# Changing a nanobody against oxidized purine nucleoside triphosphate hydrolase

The target, a bacterial oxidized purine nucleoside triphosphate hydrolase: MKIDWERWVPKDRAVLTFIRCAGRLLLIVKKRGLGQGKVNAPGGRIEASETPEQAAVRETREEVGLTPAGLRAAGCLDFAFADGYSLSCRVFTADGFSGVLTETDEAAPFWCAETDIPYDRMWADDRLWIPLMLDGKGFEGRFIFDGDRMLWHRLTITRQ

The starting nanobody (VHH): QVQLQESGGGLVQAGGSLRLSCAASGSISSNYATGWYRQAPGKEREFVAGISRSGKTNYADSVKGRFTISRDNDTVYLQMNSLKPEDTAVYYCAAGYSYHRFDDDQSEYWGQGTQVTVSS

Structure prediction before any mutation:
């Protein structure tokens, strides 16, 4: 699979939001389907009328019942999939929140120590960039996947 | 376009076994994640088992250890052992799962279903 990243246009745009509180991250476990047991952060697609920040707030409310506070842009991740799908994701951190943590039929939220992130249950790219995010560095990543198997990556630190 | 045809359903005693087959048109095994869903009367359709394009399998907790999904070319199988009355349902073959980072349960193609009835 060969991609001209200079001319690449994603089919969708999405957000991921990592709420950080007292040395912990808020993560979710997928409860159903082929990806059952997969760990992720709250996130989802940006709607046509939203800014990325607005989408981060909306998706976090929908998935875990919390409103994130103190959003900061951390990086950008570009995903190309072998089946032809593609996605560009903005990554945010949040240093606070309000609301009541809520489990849904699709996902179970949990607080995870930043020193004990379950990378083996997460998408394969996460172990490459989450440490940069936690260290306050900016990053841009490009990835090629076949299903959840990473075929290729390039990661650039954009701010030390 | 993918067309899916299930077979192998029927009536079986509790504790027995059945093997469901799903024949697909096209190159299903090389292009799509595939799987099995079931729907009992008055219930929502629920995931049973799936097999990814690369061969990774996953199972609903209620069938784990009793059911095995497998694939041979463009045929997907569900071996169902130690069947219980609770397994009584119409079983559907599904393909074209979105297996991306945010899309995980949407199937584009569905079979017509095959009835499995487990008597006590």
């Amino acid at each position: 699979m060969k991609i001209d990243w200079e001319r690449w246009v994603p089919k969708d745009r999405a957000v991921l939001t990592f709420i950080r509180c007292a040395g912990r991250l808020l993560l979710i476990v997928k409860k159903r389907g082929l990806g059952q047991g997969k760990v992720n952060a709250p996130g989802g697609r940006i709607e046509a009328s939203e800014t990325p920040e607005q989408a981060a707030v909306r998706e976090t409310r929908e998935e875990v019942g919390l409103t994130p506070a103190g959003l900061r842009a951390a990086g950008c991740l570009d995903f190309a999939f072998a089946d032809g799908y593609s996605l560009s994701c903005r990554v945010f951190t949040a240093d606070g929140f309000s609301g009541v943590l809520t489990e849904t039929d699709e996902a179970a939220p949990f607080w995870c120590a930043e020193t004990d992130i379950p990378y083996d249950r997460m998408w394969a790219d996460d172990r490459l960039w989450i440490p940069l995010m936690l260290d306050g560095k900016g990053f841009e990543g490009r990835f090629i996947f076949d299903g959840d198997r990473m075929l290729w990556h390039r990661l650039t630190i954009t701010r030390q | 376009q993918v067309q899916l045809q299930e077979s192998g359903g029927g009536l079986v005693q509790a504790g027995g076994s059945l093997r469901l087959s799903c024949a697909a048109s096209g190159s299903i095994s090389s292009n799509y994640a595939t799987g099995w869903y079931r729907q009992a009367p008055g219930k929502e359709r629920e995931f049973v088992a799936g097999i990814s394009r690369s061969g990774k399998t996953n199972y609903a907790d209620s069938v784990k250890g009793r059911f095995t999904i497998s694939r041979d070319n463009d045929t997907v199988y569900l071996q169902m052992n130690s069947l219980k009355p609770e397994d009584t349902a119409v079983y559907y073959c599904a393909a074209g799962y979105s297996y991306h980072r945010f899309d995980d349960d949407q199937s584009e193609y569905w079979g017509q279903g095959t009835q499995v009835t487990v008597s006590s």

The site examined here spanned several strands of the target, a helix residue and nearby loops, including those around Leu34, Asp83, Trp123 and Asp148. It mixed hydrophobic, acidic and basic side chains. Residues are numbered sequentially along each chain, not by an antibody scheme.

Every verdict on binding, like every structure, came from computation rather than measurement. Each candidate was built from and compared with the parent sequence, meaning the best design up to that point.

## R101W

The first candidate replaced the binder's Arg101, in CDR3, with tryptophan. The starting nanobody could not be placed reliably on the target, so the arginine had no known partners. The change was predicted to be harmful and was dropped. The placement stayed uncertain, leaving no contacts to explain why.

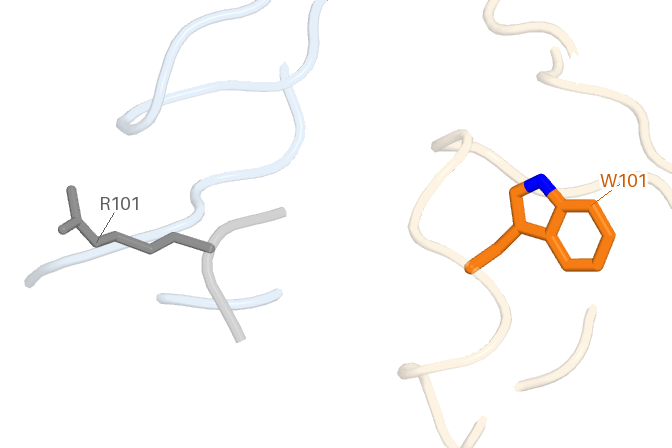
R101W, with the old binder laid onto the new pose and no target residue near enough to draw; close-ups show old side chains in gray, new ones in orange and target residues in blue. Here and below, any dashes link polar atoms that lie close in one sampled model; the description keeps to bonds found in a majority of the models.

## F102Y

This change added a hydroxyl to the binder's Phe102, whose contacts were likewise unknown. The candidate came out behind in the prediction. It too lacked a dependable pose, so no structural reason could be given.

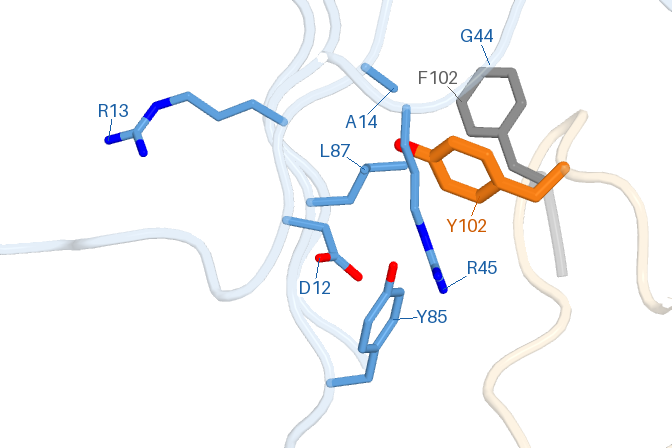
F102Y near target Ala14, Gly44, Arg45, Tyr85 and Leu87.

## N58D, R101V, D104N and D105S

Here the binder's Asn58 in CDR2 became acidic, while Arg101, Asp104 and Asp105 in CDR3 lost their charges. None had established partners. The candidate was expected to be a weaker binder and was set aside. With its position unresolved, no single change could be blamed.

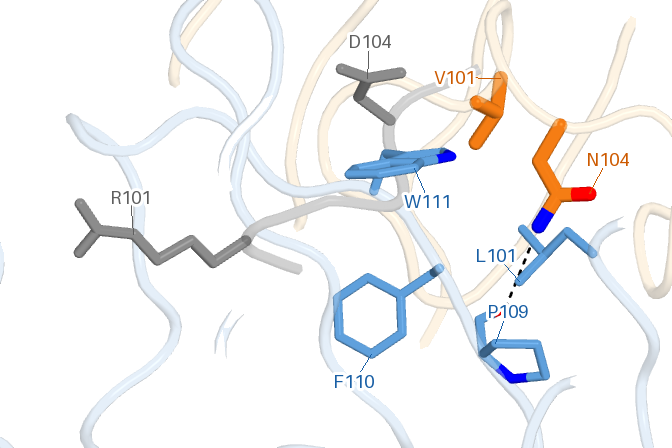
R101V and D104N, with the old binder laid onto the new pose, near target Leu101, Pro109, Phe110 and Trp111.

## N58D, Y97S and F102Y

Two earlier changes returned alongside a serine for the binder's Tyr97, another residue with no assignable contacts. By the model, this candidate was less likely to bind. Again no trustworthy complex emerged, and the starting design remained the parent sequence.

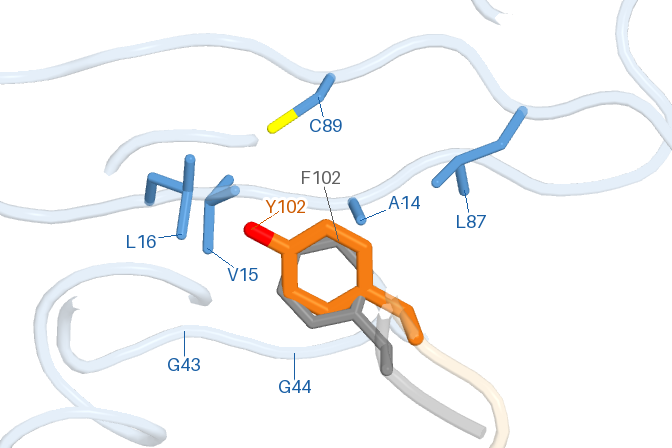
F102Y near target Ala14, Leu16, Gly43, Gly44, Leu87 and Cys89.

## A33I, R53S and Y99R

This candidate altered one residue in each CDR: Ala33, Arg53 and Tyr99, all without known partners. It was predicted to bind far better and became the parent sequence.

The nanobody now had a defined position. Its Ile33 lay against target Leu34, and its Ser53 hydrogen-bonded to the side chain and backbone of target Asp148. Its Arg99 formed a salt bridge with target Asp83 and rested on Tyr85. Each pairing made chemical sense, but this comparison could not divide the credit.

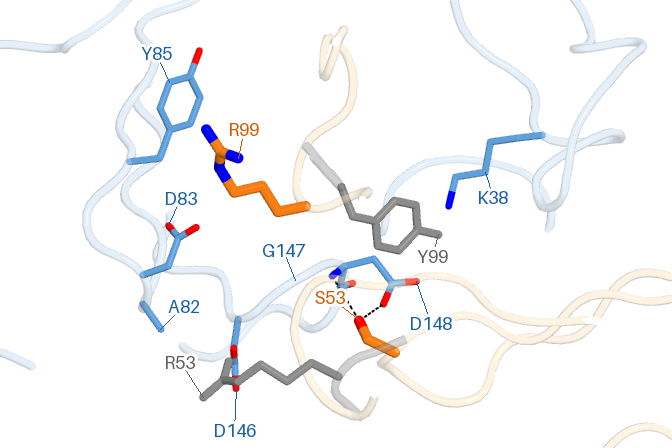
Y99R and R53S with target Asp83, Tyr85, Asp146, Gly147 and Asp148.

## S53R

The next change restored arginine in place of the binder's Ser53, which had been hydrogen-bonding to target Asp148. The candidate fell far behind in the prediction and was discarded. The reliable pose vanished, showing that the modelled complex depended on this position. Although arginine complements an acidic loop in charge, it was probably too long to fit where serine sat close to the backbone.

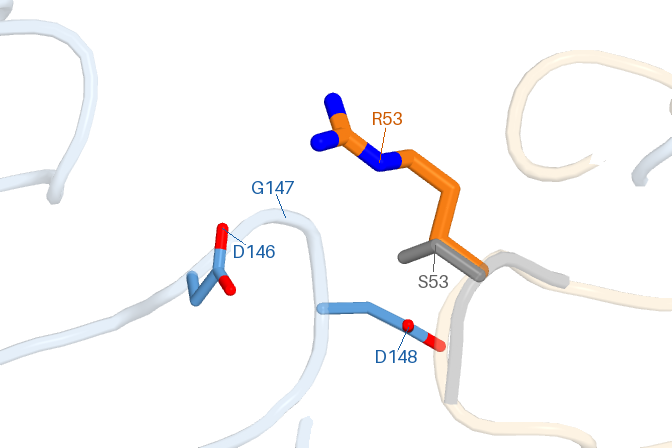
S53R, with the variant laid onto the earlier design's pose, beside target Asp146, Gly147 and Asp148.

## K56F

The binder's Lys56, in CDR2, had hydrogen-bonded to the backbone of target Asp120 and Met122. Replacing it with phenylalanine was predicted to be helpful, and the change was kept.

The ring lay against target Lys38 and Arg121. An aromatic face can cover the long hydrocarbon stems of such residues without bringing another positive charge near them, which may explain the gain. Elsewhere, binder Asp103 gained a salt bridge with target Arg45, while binder Asn58 lost a hydrogen bond to the Leu34 backbone.

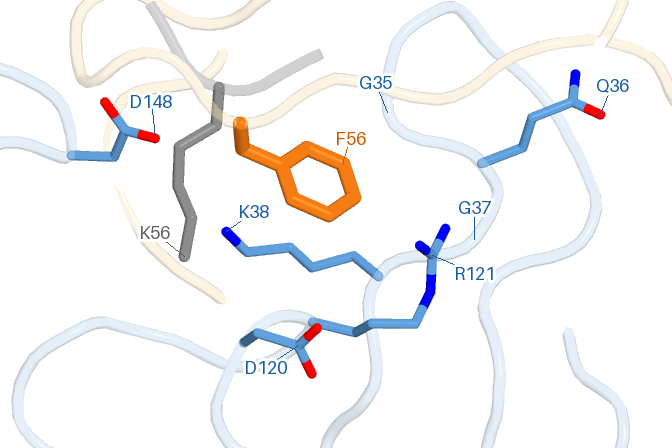
K56F with target Gly37, Lys38, Asp120 and Arg121.

## I33V, S52K and Y97S

In the parent sequence, Ile33 touched target Leu34, Ser52 hydrogen-bonded to Asp148, and Tyr97 only grazed Asp83. Changing all three gave a candidate that was expected to bind worse, so it was not kept.

Binder Val33 still reached Leu34, Lys52 leaned on Gly35 and Asp148 without the hydrogen bond, and Ser97 made no lasting contact. Binder Ser53 gained backbone bonds, but Arg99 left target Tyr85 and Asn31 lost its bond to Asp83. Loosening around Asp83 may have contributed, though no change was isolated.

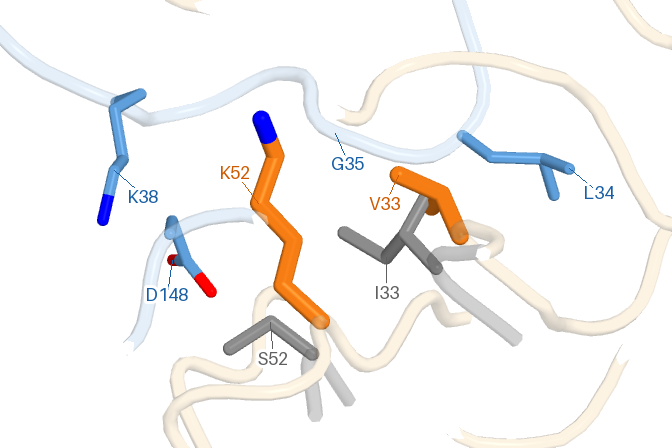
S52K and I33V with target Leu34, Gly35, Lys38 and Asp148.

## D105Y

The binder's Asp105, which formed a salt bridge with target Lys30, became tyrosine. The model rated this candidate less likely to bind, and the aspartate stayed. Tyr105 settled against target Gly35 and made a backbone-to-backbone hydrogen bond with Leu34. These contacts apparently did not repay the lost charge pair.

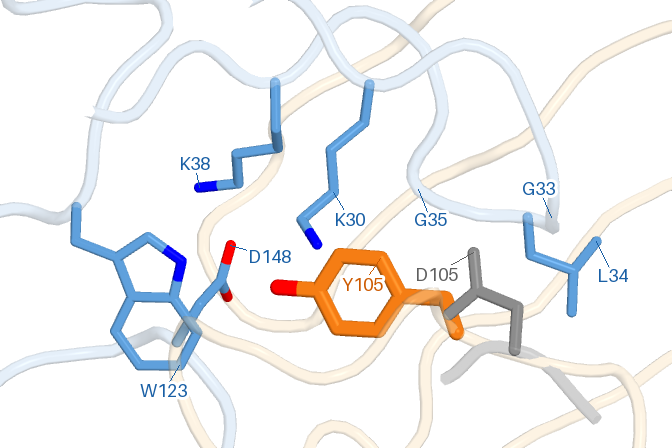
D105Y with target Lys30, Gly33, Leu34 and Gly35.

## S52R

This time the binder's Ser52, a hydrogen-bond partner of target Asp148, was changed alone, to arginine. Predicted binding was about the same, and the parent sequence was retained. Arg52 lay along target Trp123 and Asp148 but brought its positive charge close to Lys38. Added surface contact plausibly offset that repulsion and the missing hydrogen bond.

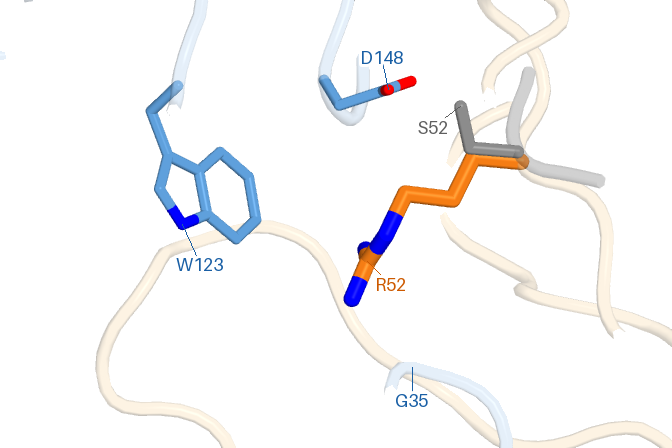
S52R with target Gly35, Trp123 and Asp148.

## H100S

The binder's His100 had hydrogen-bonded to target Arg45 and nestled against Phe81 and Tyr85. Shrinking it to serine was predicted to be harmless but brought no clear gain, so the parent sequence stood. Ser100 only brushed target Arg45, Phe81 and Trp123. The histidine's contacts evidently counted for little overall, a reminder that a well-connected residue can be replaceable.

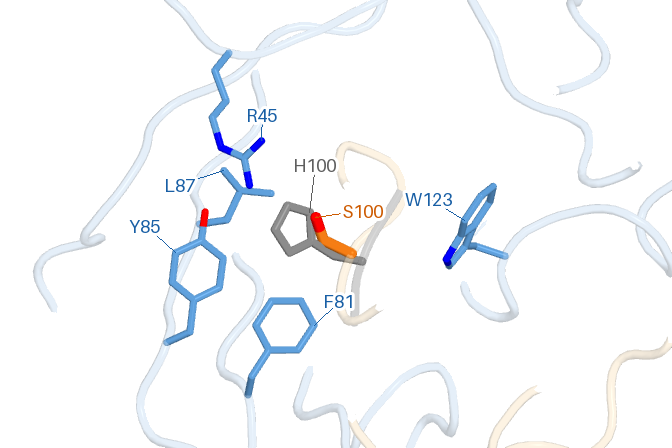
H100S with target Arg45, Phe81, Tyr85 and Trp123.

## N31I, F56S and F102G

Binder Asn31 had hydrogen-bonded to target Asp83, and Phe56 had covered Lys38 and Arg121. Binder Phe102 had occupied a pocket lined by target Ala14, Leu16, Gly43, Gly44, Leu87 and Cys89. With all three replaced, the candidate was expected to be a much weaker binder and was rejected.

The new Ile31 and Gly102 made only glancing contacts, and Ser56 made none that persisted. Removing two aromatic rings, especially the one filling the pocket, was the likely cost, though the effects could not be separated.

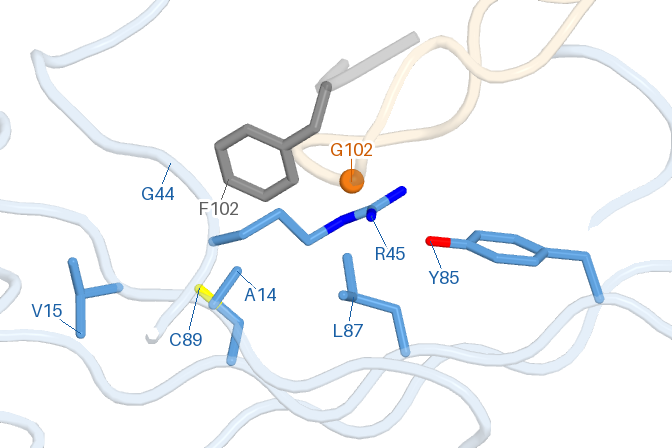
F102G with target Ala14, Gly44, Arg45, Leu87 and Cys89.

## F102D

This candidate changed only the binder's Phe102, putting aspartate in place of the ring in that largely nonpolar pocket. The change was predicted to be very harmful and was dropped. The pose shifted, and Asp102 ended up near target Glu59 and Glu63. Lost hydrophobic contact and repulsion between acids probably both contributed.

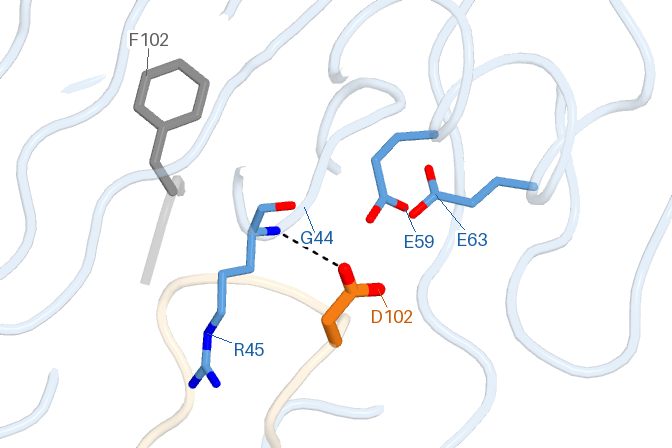
F102D, with the old binder laid onto the new pose, near target Gly44, Arg45, Glu59 and Glu63.

## N31I, G96A and Y97S

Besides binder Asn31, with its bond to target Asp83, this candidate changed Gly96 and Tyr97, which lightly touched target Leu34 and Asp83, respectively. It came out behind in the prediction and was not kept.

Binder Ala96 still just reached Leu34, while Ile31 and Ser97 had no stable partners. Binder Ser30 lost its hold on target Asp146, and Arg99 again left Tyr85, as it had alongside I33V and S52K. Tyr97 may therefore have supported CDR3 despite making little contact itself.

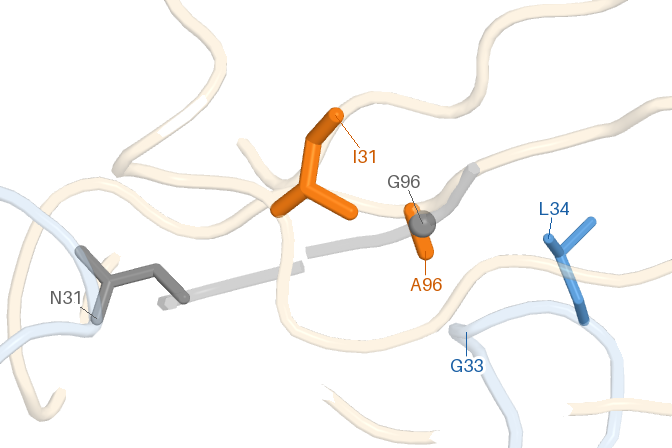
N31I and G96A, with the old binder laid onto the new pose, near target Gly33 and Leu34.

## N31I, G96A, H100S and S107A

N31I and G96A were now combined with H100S and S107A. Binder Asn31 had bonded to target Asp83, Gly96 had skimmed Leu34, and His100 had met Arg45, Phe81 and Tyr85; Ser107 had no regular partner. The candidate was predicted to bind better and became the parent sequence.

Binder Ser100 hydrogen-bonded to target Arg45 and touched Phe81, both new alanines grazed Leu34, and Ile31 had no lasting contact. Binder Ser53 gained bonds to the backbone of Asp146 and Asp148, but similar bonds had appeared in a less favored candidate. The contacts did not clearly explain the gain, and no single change could claim it.

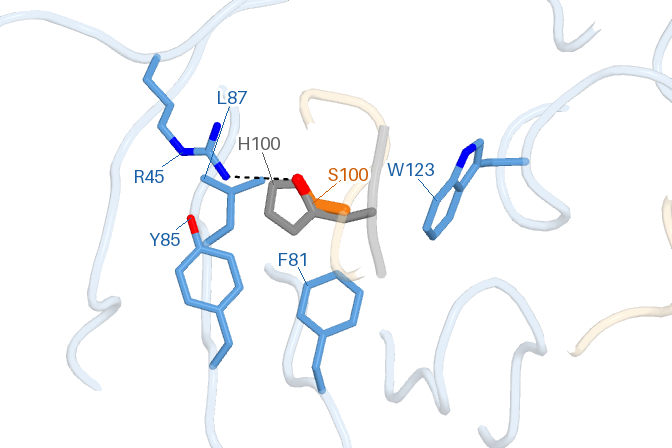
H100S with target Arg45, Phe81, Tyr85, Leu87 and Trp123.

## F56P, N58Q, R101I and F102M

In the parent sequence, Phe56 lay on target Gly37, Lys38 and Arg121, Asn58 bonded to the Gln36 backbone, and Phe102 filled its pocket. Binder Arg101 touched target Leu16 and Trp123, hydrogen-bonded to Asn40, and formed salt bridges with Asp125 and Asp126. Changing all four left the candidate far less likely to bind, by the model, and it was discarded.

The pose moved. Binder Gln58 bonded to the backbone of target Gly35 and Gln36, and Ile101 touched Arg45, but Pro56 and Met102 held no consistent contacts. Losing both rings and the salt bridges together probably explained the drop.

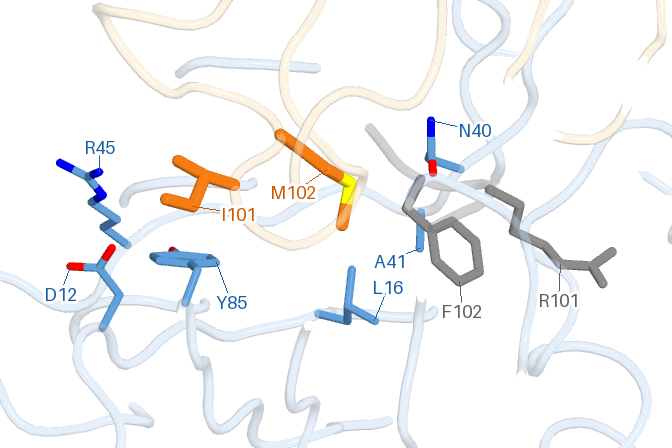
R101I and F102M, with the old binder laid onto the new pose, near target Leu16, Asn40, Arg45 and Tyr85.

## The resulting design and what the target wants

The best design carried N31I, A33I, R53S, K56F, G96A, Y99R, H100S and S107A. It had a confidently modelled interface and was predicted to bind far better than the starting nanobody.

Its sequence: QVQLQESGGGLVQAGGSLRLSCAASGSISSIYITGWYRQAPGKEREFVAGISSSGFTNYADSVKGRFTISRDNDTVYLQMNSLKPEDTAVYYCAAAYSRSRFDDDQAEYWGQGTQVTVSS

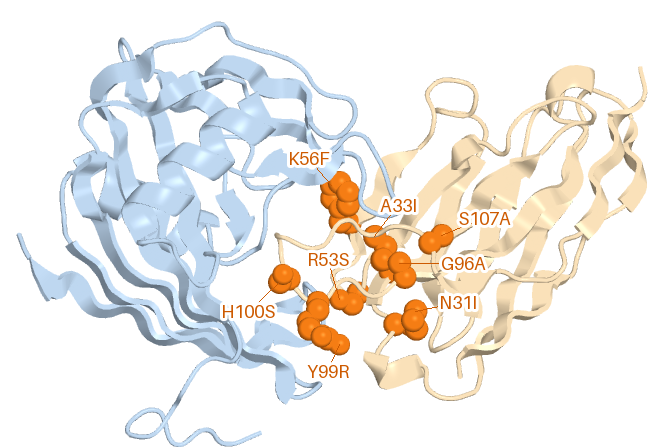
The whole final complex, with the target in pale blue, the binder in pale orange and side chains that differ from the start as orange spheres.

In CDR3, the predictions favored phenylalanine at binder position 102, filling the pocket around target Leu16 and Leu87. Around it, they favored complementary charges: binder Arg101 with target Asp125 and Asp126, Arg99 with Asp83, Asp103 with Arg45, and Asp105 with Lys30. Of these pairs, only the last was tested by a single change in a defined complex.

In CDR2, they favored a small hydrogen-bonding residue at binder position 53 against the target's Asp146–Asp148 loop, and an aromatic ring at 56 over target Lys38 and Arg121. Target Leu34 was surrounded by hydrophobic binder residues: Ile33 and the framework's Tyr37 and Phe47. Binder positions 52 and 100 were more forgiving, accepting arginine and serine, respectively.

The predictions argued against arginine at binder position 53, an acid at 102, and trading the charge at 105 for a ring. More tentatively, because these changes always came with others, they also discouraged removing the aromatic side chains at 56 and 97.